Side chains at a nanobody interface with an archaeal SAP domain protein

Our target was a SAP domain-containing protein from a Euryarchaeota archaeon: MSLASLLETHVKKDDLLKVNKGLGIQARGTKAELTKALLAVTDSSPTRTLTLFNKEVLQQICRKIGSSPTGTKEQLIKRIYSKELRPRK

We started from this nanobody, numbered sequentially along the chain, as is the target: QVQLVESGGGLVQAGGSLRLSCAASGSTSGINRRGWYRQAPGKQRELVAAIFFDGFIKYADSVKGRFTLSRDNAKNTVYLQMNSLKPEDTAVYYCNVITDDAYWGQGTQVTVSS

Here is the predicted structure of the unmutated complex.
Amino acid sequence: MSLASLLETHVKKDDLLKVNKGLGIQARGTKAELTKALLAVTDSSPTRTLTLFNKEVLQQICRKIGSSPTGTKEQLIKRIYSKELRPRK
Amino acid sequence: QVQLVESGGGLVQAGGSLRLSCAASGSTSGINRRGWYRQAPGKQRELVAAIFFDGFIKYADSVKGRFTLSRDNAKNTVYLQMNSLKPEDTAVYYCNVITDDAYWGQGTQVTVSS
């Protein structure tokens, strides 16, 4: 799935708001609008984007996609990328 | 818990240069992004420049070619070199650091006179 779709599906609006407020970018509107603003700043990079969320949010994503929520933040991001974001040939 | 110390602001003539510094201390091992924002009177805070953990740098269009963001990882410090300053660059400049949470400096005033 796309990075935008992952964030809109599996991340709470409040967590997107928190990230966007911390970046000083658009921090109101729909989840889609918040996601678009975020991806513009990170140039849609999966790892650059996911590292902006705290570990608890990443664990929540892992649970929702059926991946292990254990380990370091880096391990959680790698699982999310490999499971849902890695390009298919 | 990240502490930020900003320095380098001040008054400068148009066309001049300033260099802002932001040193981070405390729990700094998880820094994902750091950079500078600015807020002019009556305007919303806007991104000036940011550097991500992977070295990617994002600049505001209004400062591209004039401002350069750099970092010194050994000192946990980022620098904003501001050249060819214009009166429109007058603002309070804020250092920002992102870990699991966002941290902000107290701000440093930059005033560019014509």
């Amino acid at each position: 799935m796309s990075l935008a779709s992952l964030l809109e599906t599996h991340v709470k609006k409040d967590d997107l708001l928190k990230v966007n407020k911390g970046l000083g970018i658009q921090a109101r509107g729909t989840k889609a609008e918040l996601t678009k603003a975020l991806l513009a700043v990170t140039d849609s990079s999966p790892t650059r984007t996911l590292t902006l969320f705290n570990k608890e949010v990443l664990q929540q994503i892992c649970r929702k996609i059926g991946s292990s929520p254990t380990g370091t933040k880096e391990q959680l991001i790698k699982r999310i990328y490999s499971k849902e974001l890695r390009p298919r040939k | 818990q990240v502490q930020l110390v900003e320095s380098g602001g001040g008054l400068v003539q148009a066309g001049g240069s300033l260099r802002l510094s932001c040193a981070a201390s405390g729990s700094t091992s998880g820094i994902n992004r750091r950079g500078w924002y600015r807020q002019a009177p009556g305007k919303q805070r806007e991104l000036v420049a940011a550097i991500f953990f992977d070295g990617f740098i994002k600049y505001a269009d209004s400062v591209k070619g004039r401002f350069t963001l750099s970092r010194d990882n050994a000192k946990n410090t980022v620098y904003l070199q501001m050249n060819s300053l214009k009166p429109e660059d007058t603002a309070v400049y804020y250092c920002n650091v992102i870990t699991d949470d966002a941290y902000w400096g107290q701000g440093t005033q930059v005033t560019v006179s014509s």

All the structures and binding effects here are computed estimates, and it would take experiments to confirm them.

We began with F56G, in the binder's CDR2, and this variant was predicted to underperform the starting sequence. The phenylalanine had rested against the target's D43 and R48. Glycine has no side chain to cover that surface, and the complex could no longer be modelled reliably. The starting sequence remained our working design.

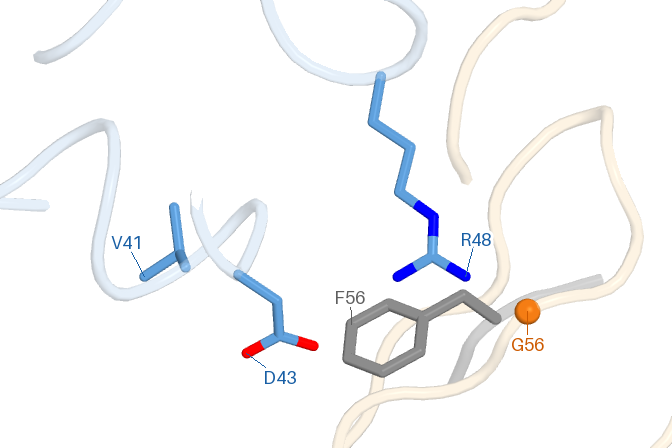
F56G near the target's V41, D43 and R48, with the old side chain in gray, the new residue in orange and the target's residues in blue. Only one of the repeated predictions is pictured each time, with dashes for its possible hydrogen bonds; the text counts only contacts that most of the models share.

Now consider R33K in CDR1 together with K58V in CDR2, a pair that worsened predicted binding. R33 had leaned on the target's L23, while K58 only grazed its A40 and V41. Both replacements were shorter, and one removed a charge, but with no dependable pose we could not say which mattered. Neither was kept.

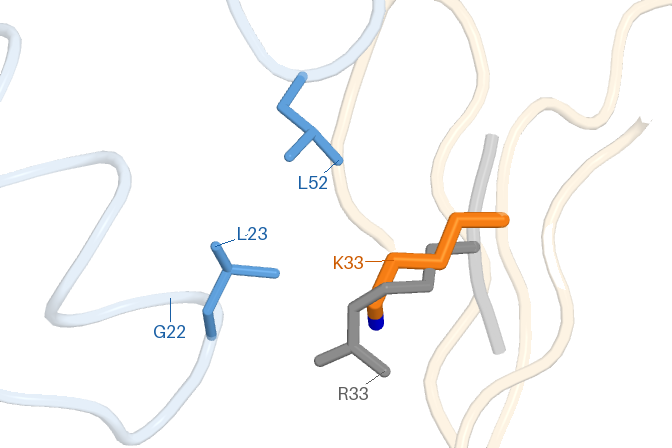
R33K beside the target's G22, L23 and L52.

With R33N alone, the binder was expected to bind far more tightly. Where arginine had lain against the target's L23, the short, neutral asparagine formed a hydrogen bond to T51, on a target helix, and the whole binder shifted. Its I31 came against T51, and its K58 met V41 and bonded to the backbone of A40. In exchange, binder N32 let go of T51, and binder Y37 lost its hydrogen bond to the L23 backbone. The benefit probably reflected this new seating as well as the new bond at position 33. This became the working design.

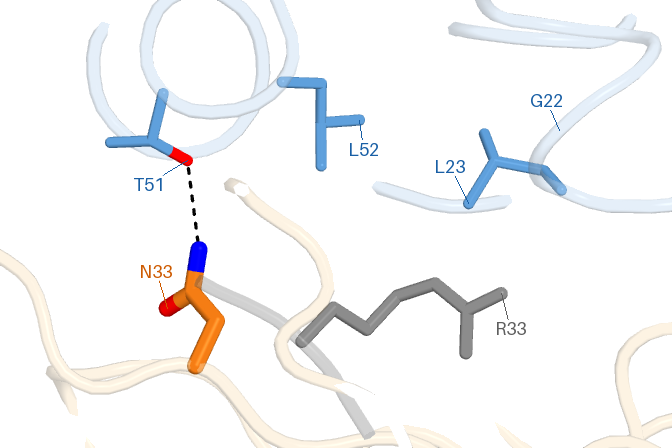
R33N with the target's G22, L23, T51 and L52.

As a result of I31N, also in CDR1, predicted affinity was essentially neither gained nor lost. Isoleucine had sat against the target's T51 and K73, which asparagine only brushed. Meanwhile, in CDR3, I98 reached the target's L23, and D100 touched K18 and hydrogen-bonded to N54, perhaps making up the difference. We kept I31.

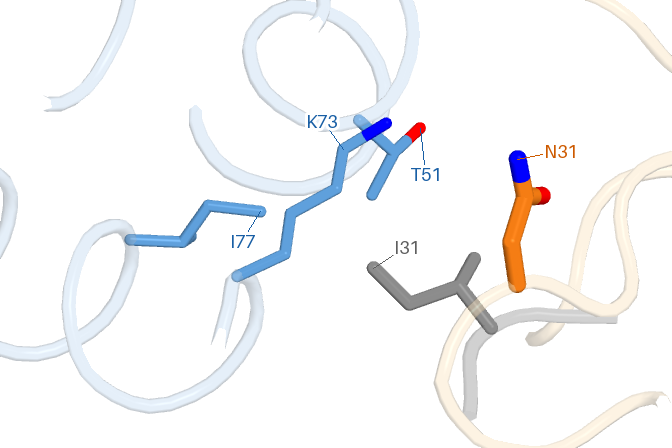
I31N near the target's T51, K73 and I77.

For T99H, in CDR3, the binding outlook was likely negative. Threonine had been in marginal contact with the target's T51, L52 and K73, and the larger histidine found no lasting partner. Binder N32 and Y37 regained contacts from the starting pose, while I31 and N33 lost their hold on the target's T51. So the histidine may have acted indirectly, by undoing the seating that came with R33N. T99 stayed.

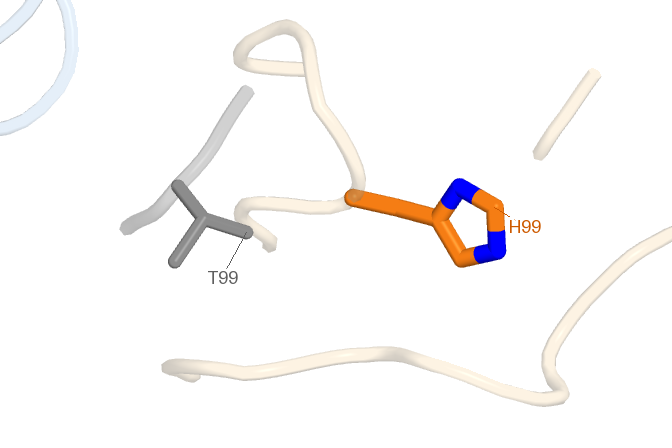
T99H, with the old binder laid onto the new pose and no target residue close enough to draw.

F52Y, in CDR2, likely disfavored complex formation, and strongly. The tyrosine kept phenylalanine's contacts with the target's T42 and R48, and even added a hydrogen bond to the backbone of V41, so the contacts did not explain the result. One possibility is that burying a hydroxyl here cost more than its bond repaid. We kept F52.

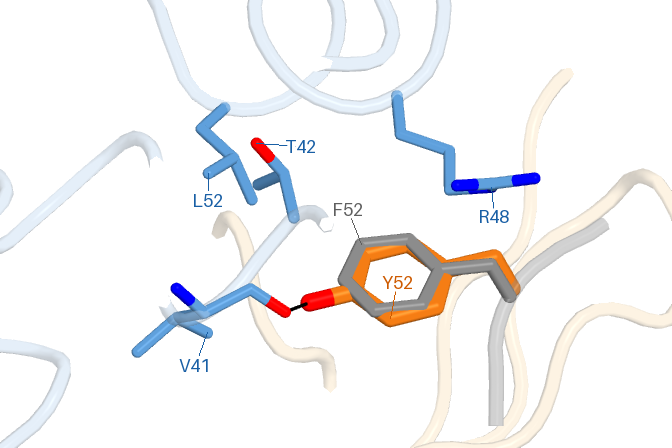
F52Y among the target's V41, T42, R48 and L52.

We then returned to F56G, now in the presence of N33, and the variant was predicted to fall far short of the working design. The ring's contact with the target's D43 vanished, and glycine hardly reached R48. A new hydrogen bond from binder D100 to target N54 evidently did not compensate. The ring seemed to matter in either seating, and it stayed.

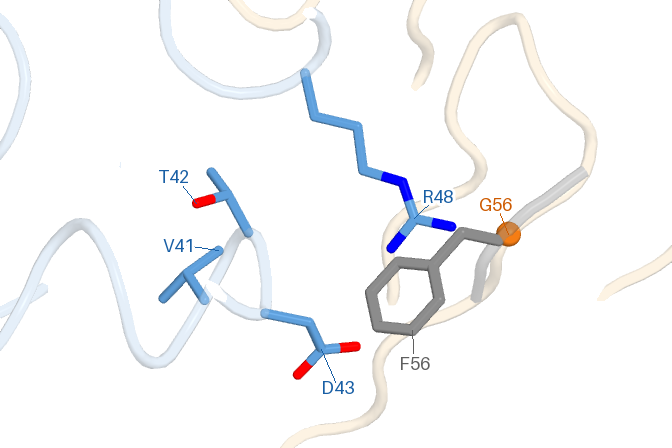
F56G with the target's V41, T42, D43 and R48.

Consider next F52S, which greatly worsened predicted binding. A small polar serine replaced the ring that had rested on the target's T42 and R48, and no trustworthy pose emerged. Taken with the tyrosine result, this suggested a site that prefers a large, wholly nonpolar side chain. The working design was unchanged.

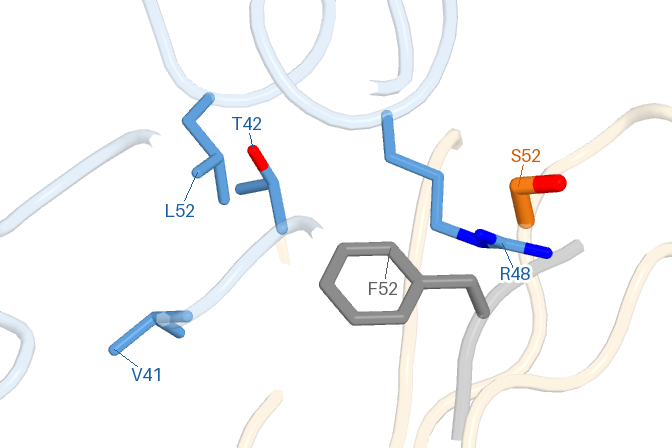
F52S among the target's V41, T42, R48 and L52.

With D54E, in CDR2, the binder was expected to bind less tightly. Aspartate had both nestled against the target's R48 and formed a salt bridge with it. Glutamate kept the bridge but not the close fit, and neighboring F53 also lost touch with R48, although binder F52 picked up target L52. The charge was the same, so the extra methylene probably loosened the cluster around that arginine. We kept D54.

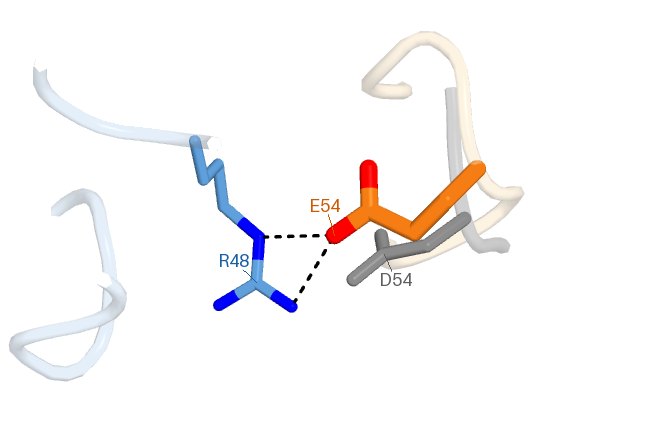
D54E and the target's R48.

As a result of F56R and T99K together, much predicted affinity was lost. Binder F56 had covered the target's D43 and R48, and T99 had skimmed T51, L52 and K73. Both mutations put positive charge near a positive target residue, so repulsion was plausible, as was the cost of losing the ring. The pose was too uncertain to separate these effects, and we dropped the pair.

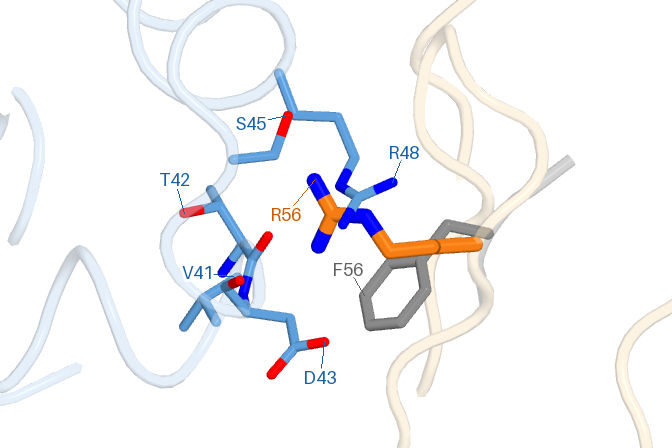
F56R laid onto the earlier design's pose, with the target's V41, T42, D43, S45 and R48.

For F53Y with D54S, both in CDR2, the binding outlook was likely very negative. F53 had lain along the target's T47, R48 and T51, and D54 had paired with R48. This design made the ring more polar and removed the acid, and it yielded no reliable complex. Either change could have been responsible, and neither was carried forward.

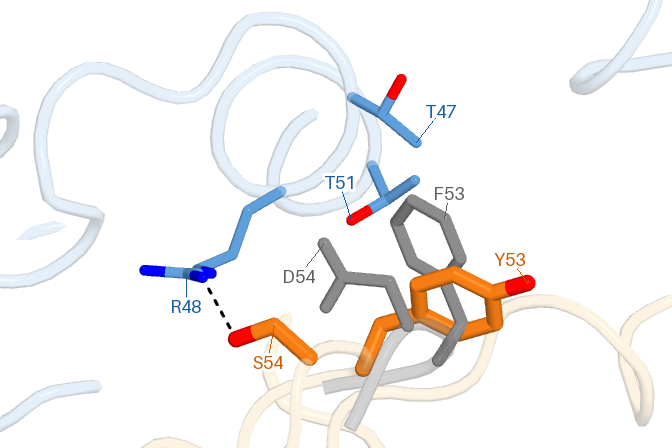
F53Y and D54S beside the target's T47, R48 and T51.

F53D on its own likely disfavored complex formation by a wide margin. An acid might look like a natural partner for the target's R48, but it replaced a broad ring spanning T47, R48 and T51, and the binder's placement became uncertain. That stretch of helix apparently needed nonpolar cover more than another charge. F53 stayed.

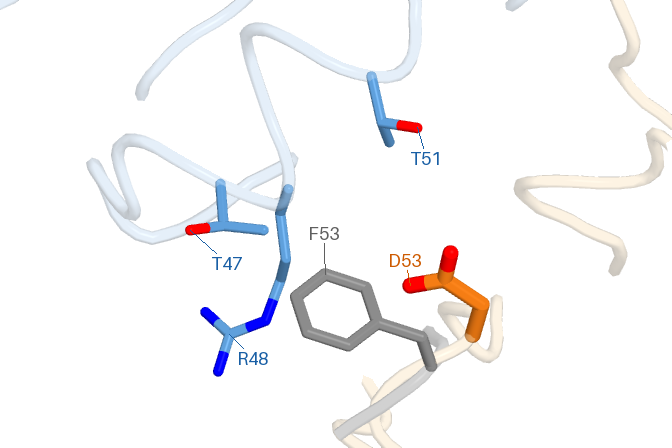
F53D beside the target's T47, R48 and T51.

The variant combining N32L in CDR1 with A102P in CDR3 was predicted to outperform the working design. N32 had had no stable partner, whereas leucine settled against the target's T51, K73 and E74, presumably using the carbon-rich parts of those polar residues. Position 102 made no persistent contact before or after. That points toward the leucine, but proline could have helped by shaping the loop, and neither was tried alone.

Elsewhere, framework Q44 bonded to the backbone of target K21, F56 extended to target T42, and D100 reached target K55. Binder I31, K58 and I98 gave up contacts with the target's T51, A40 and L52, respectively. Both mutations entered the working design.

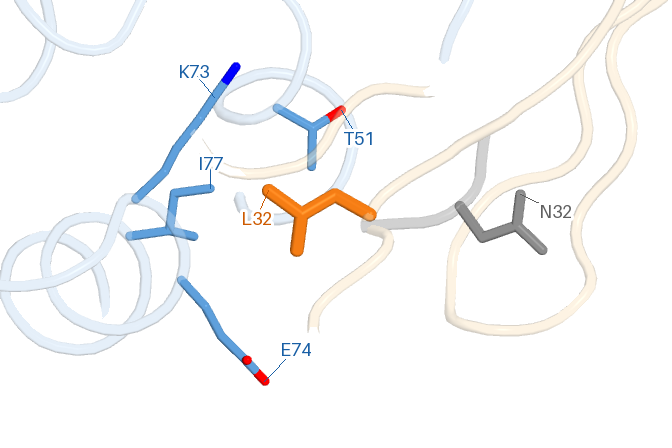
N32L with the target's T51, K73, E74 and I77.

Now consider I98D, in CDR3, which improved predicted binding. By this point the isoleucine was only grazing the target's T51 and K73, and aspartate formed a salt bridge with K73. Here an acid seemed to have little packing to sacrifice and a lysine within reach. D98 joined the working design.

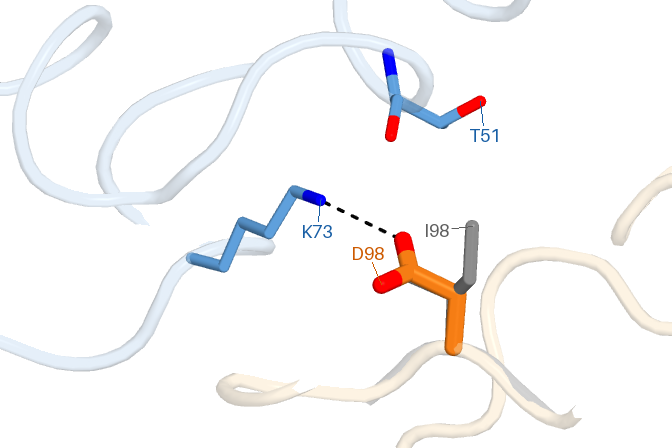
I98D near the target's T51 and K73.

With F56R and D98S together, the binder was expected to bind far less tightly. This removed both the ring lying across the target's T42, D43 and R48 and the acid paired with its K73. No convincing pose remained, and we could not divide the loss between the two mutations. We kept F56 and D98.

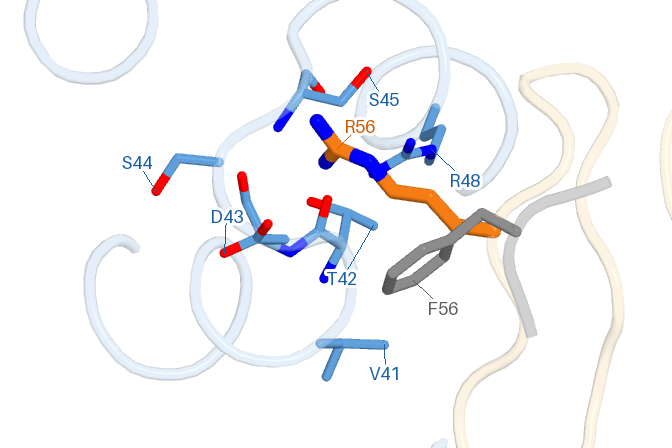
F56R laid onto the earlier design's pose, with the target's V41, T42, D43, S44, S45 and R48.

As a result of F52Y, revisited in this newer background, predicted affinity fell steeply. Phenylalanine now touched the target's L52 as well as T42 and R48, and with tyrosine the complex could not be placed with any certainty. Again the site seemed intolerant of a hydroxyl, and F52 stayed.

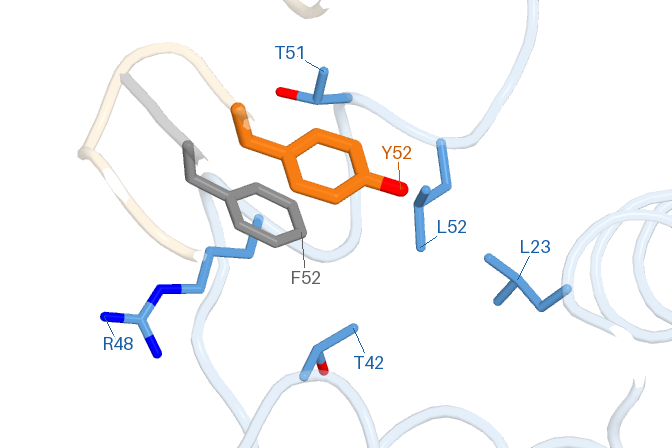
F52Y among the target's L23, T42, R48, T51 and L52.

The best design overall carried N32L, R33N, I98D and A102P. It was predicted to bind far better than the starting nanobody, with a confidently modelled interface: QVQLVESGGGLVQAGGSLRLSCAASGSTSGILNRGWYRQAPGKQRELVAAIFFDGFIKYADSVKGRFTLSRDNAKNTVYLQMNSLKPEDTAVYYCNVDTDDPYWGQGTQVTVSS

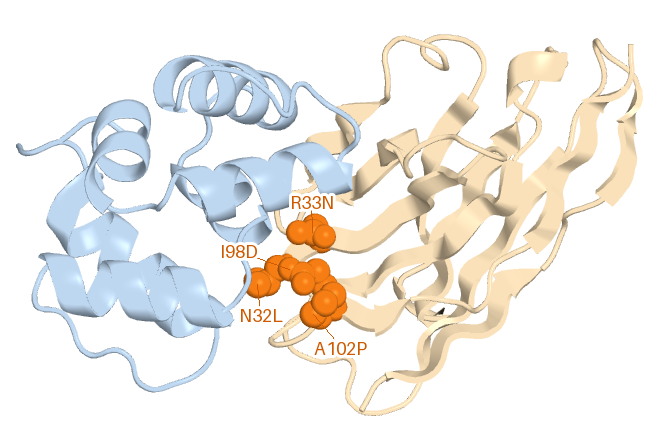
The final complex, with the target in pale blue, the binder in pale orange and the side chains that differ from the start as orange spheres.

So what did this target want? The predictions favored a CDR2 cluster around its R48, with phenylalanines at binder positions 52, 53 and 56 and a short aspartate at 54. In CDR1 they favored asparagine at 33, hydrogen-bonded to the target's T51, and leucine at 32, though that was seen only alongside P102. In CDR3 they favored an acid at 98 facing the target's K73, while D100 formed a salt bridge with its K55. Framework Y37, Q44 and L47 met the target's K21 and L23, and binder K58 rested on its V41, though none of these was tested alone.

The predictions argued against shrinking the CDR2 rings or making them polar, lengthening the acid at 54, or placing histidine at 99. Designs with arginine at 56 also fared badly, though that mutation never came alone. Above all, an added hydrogen bond or a promising charge was not enough in these models if it displaced a well-fitted phenylalanine.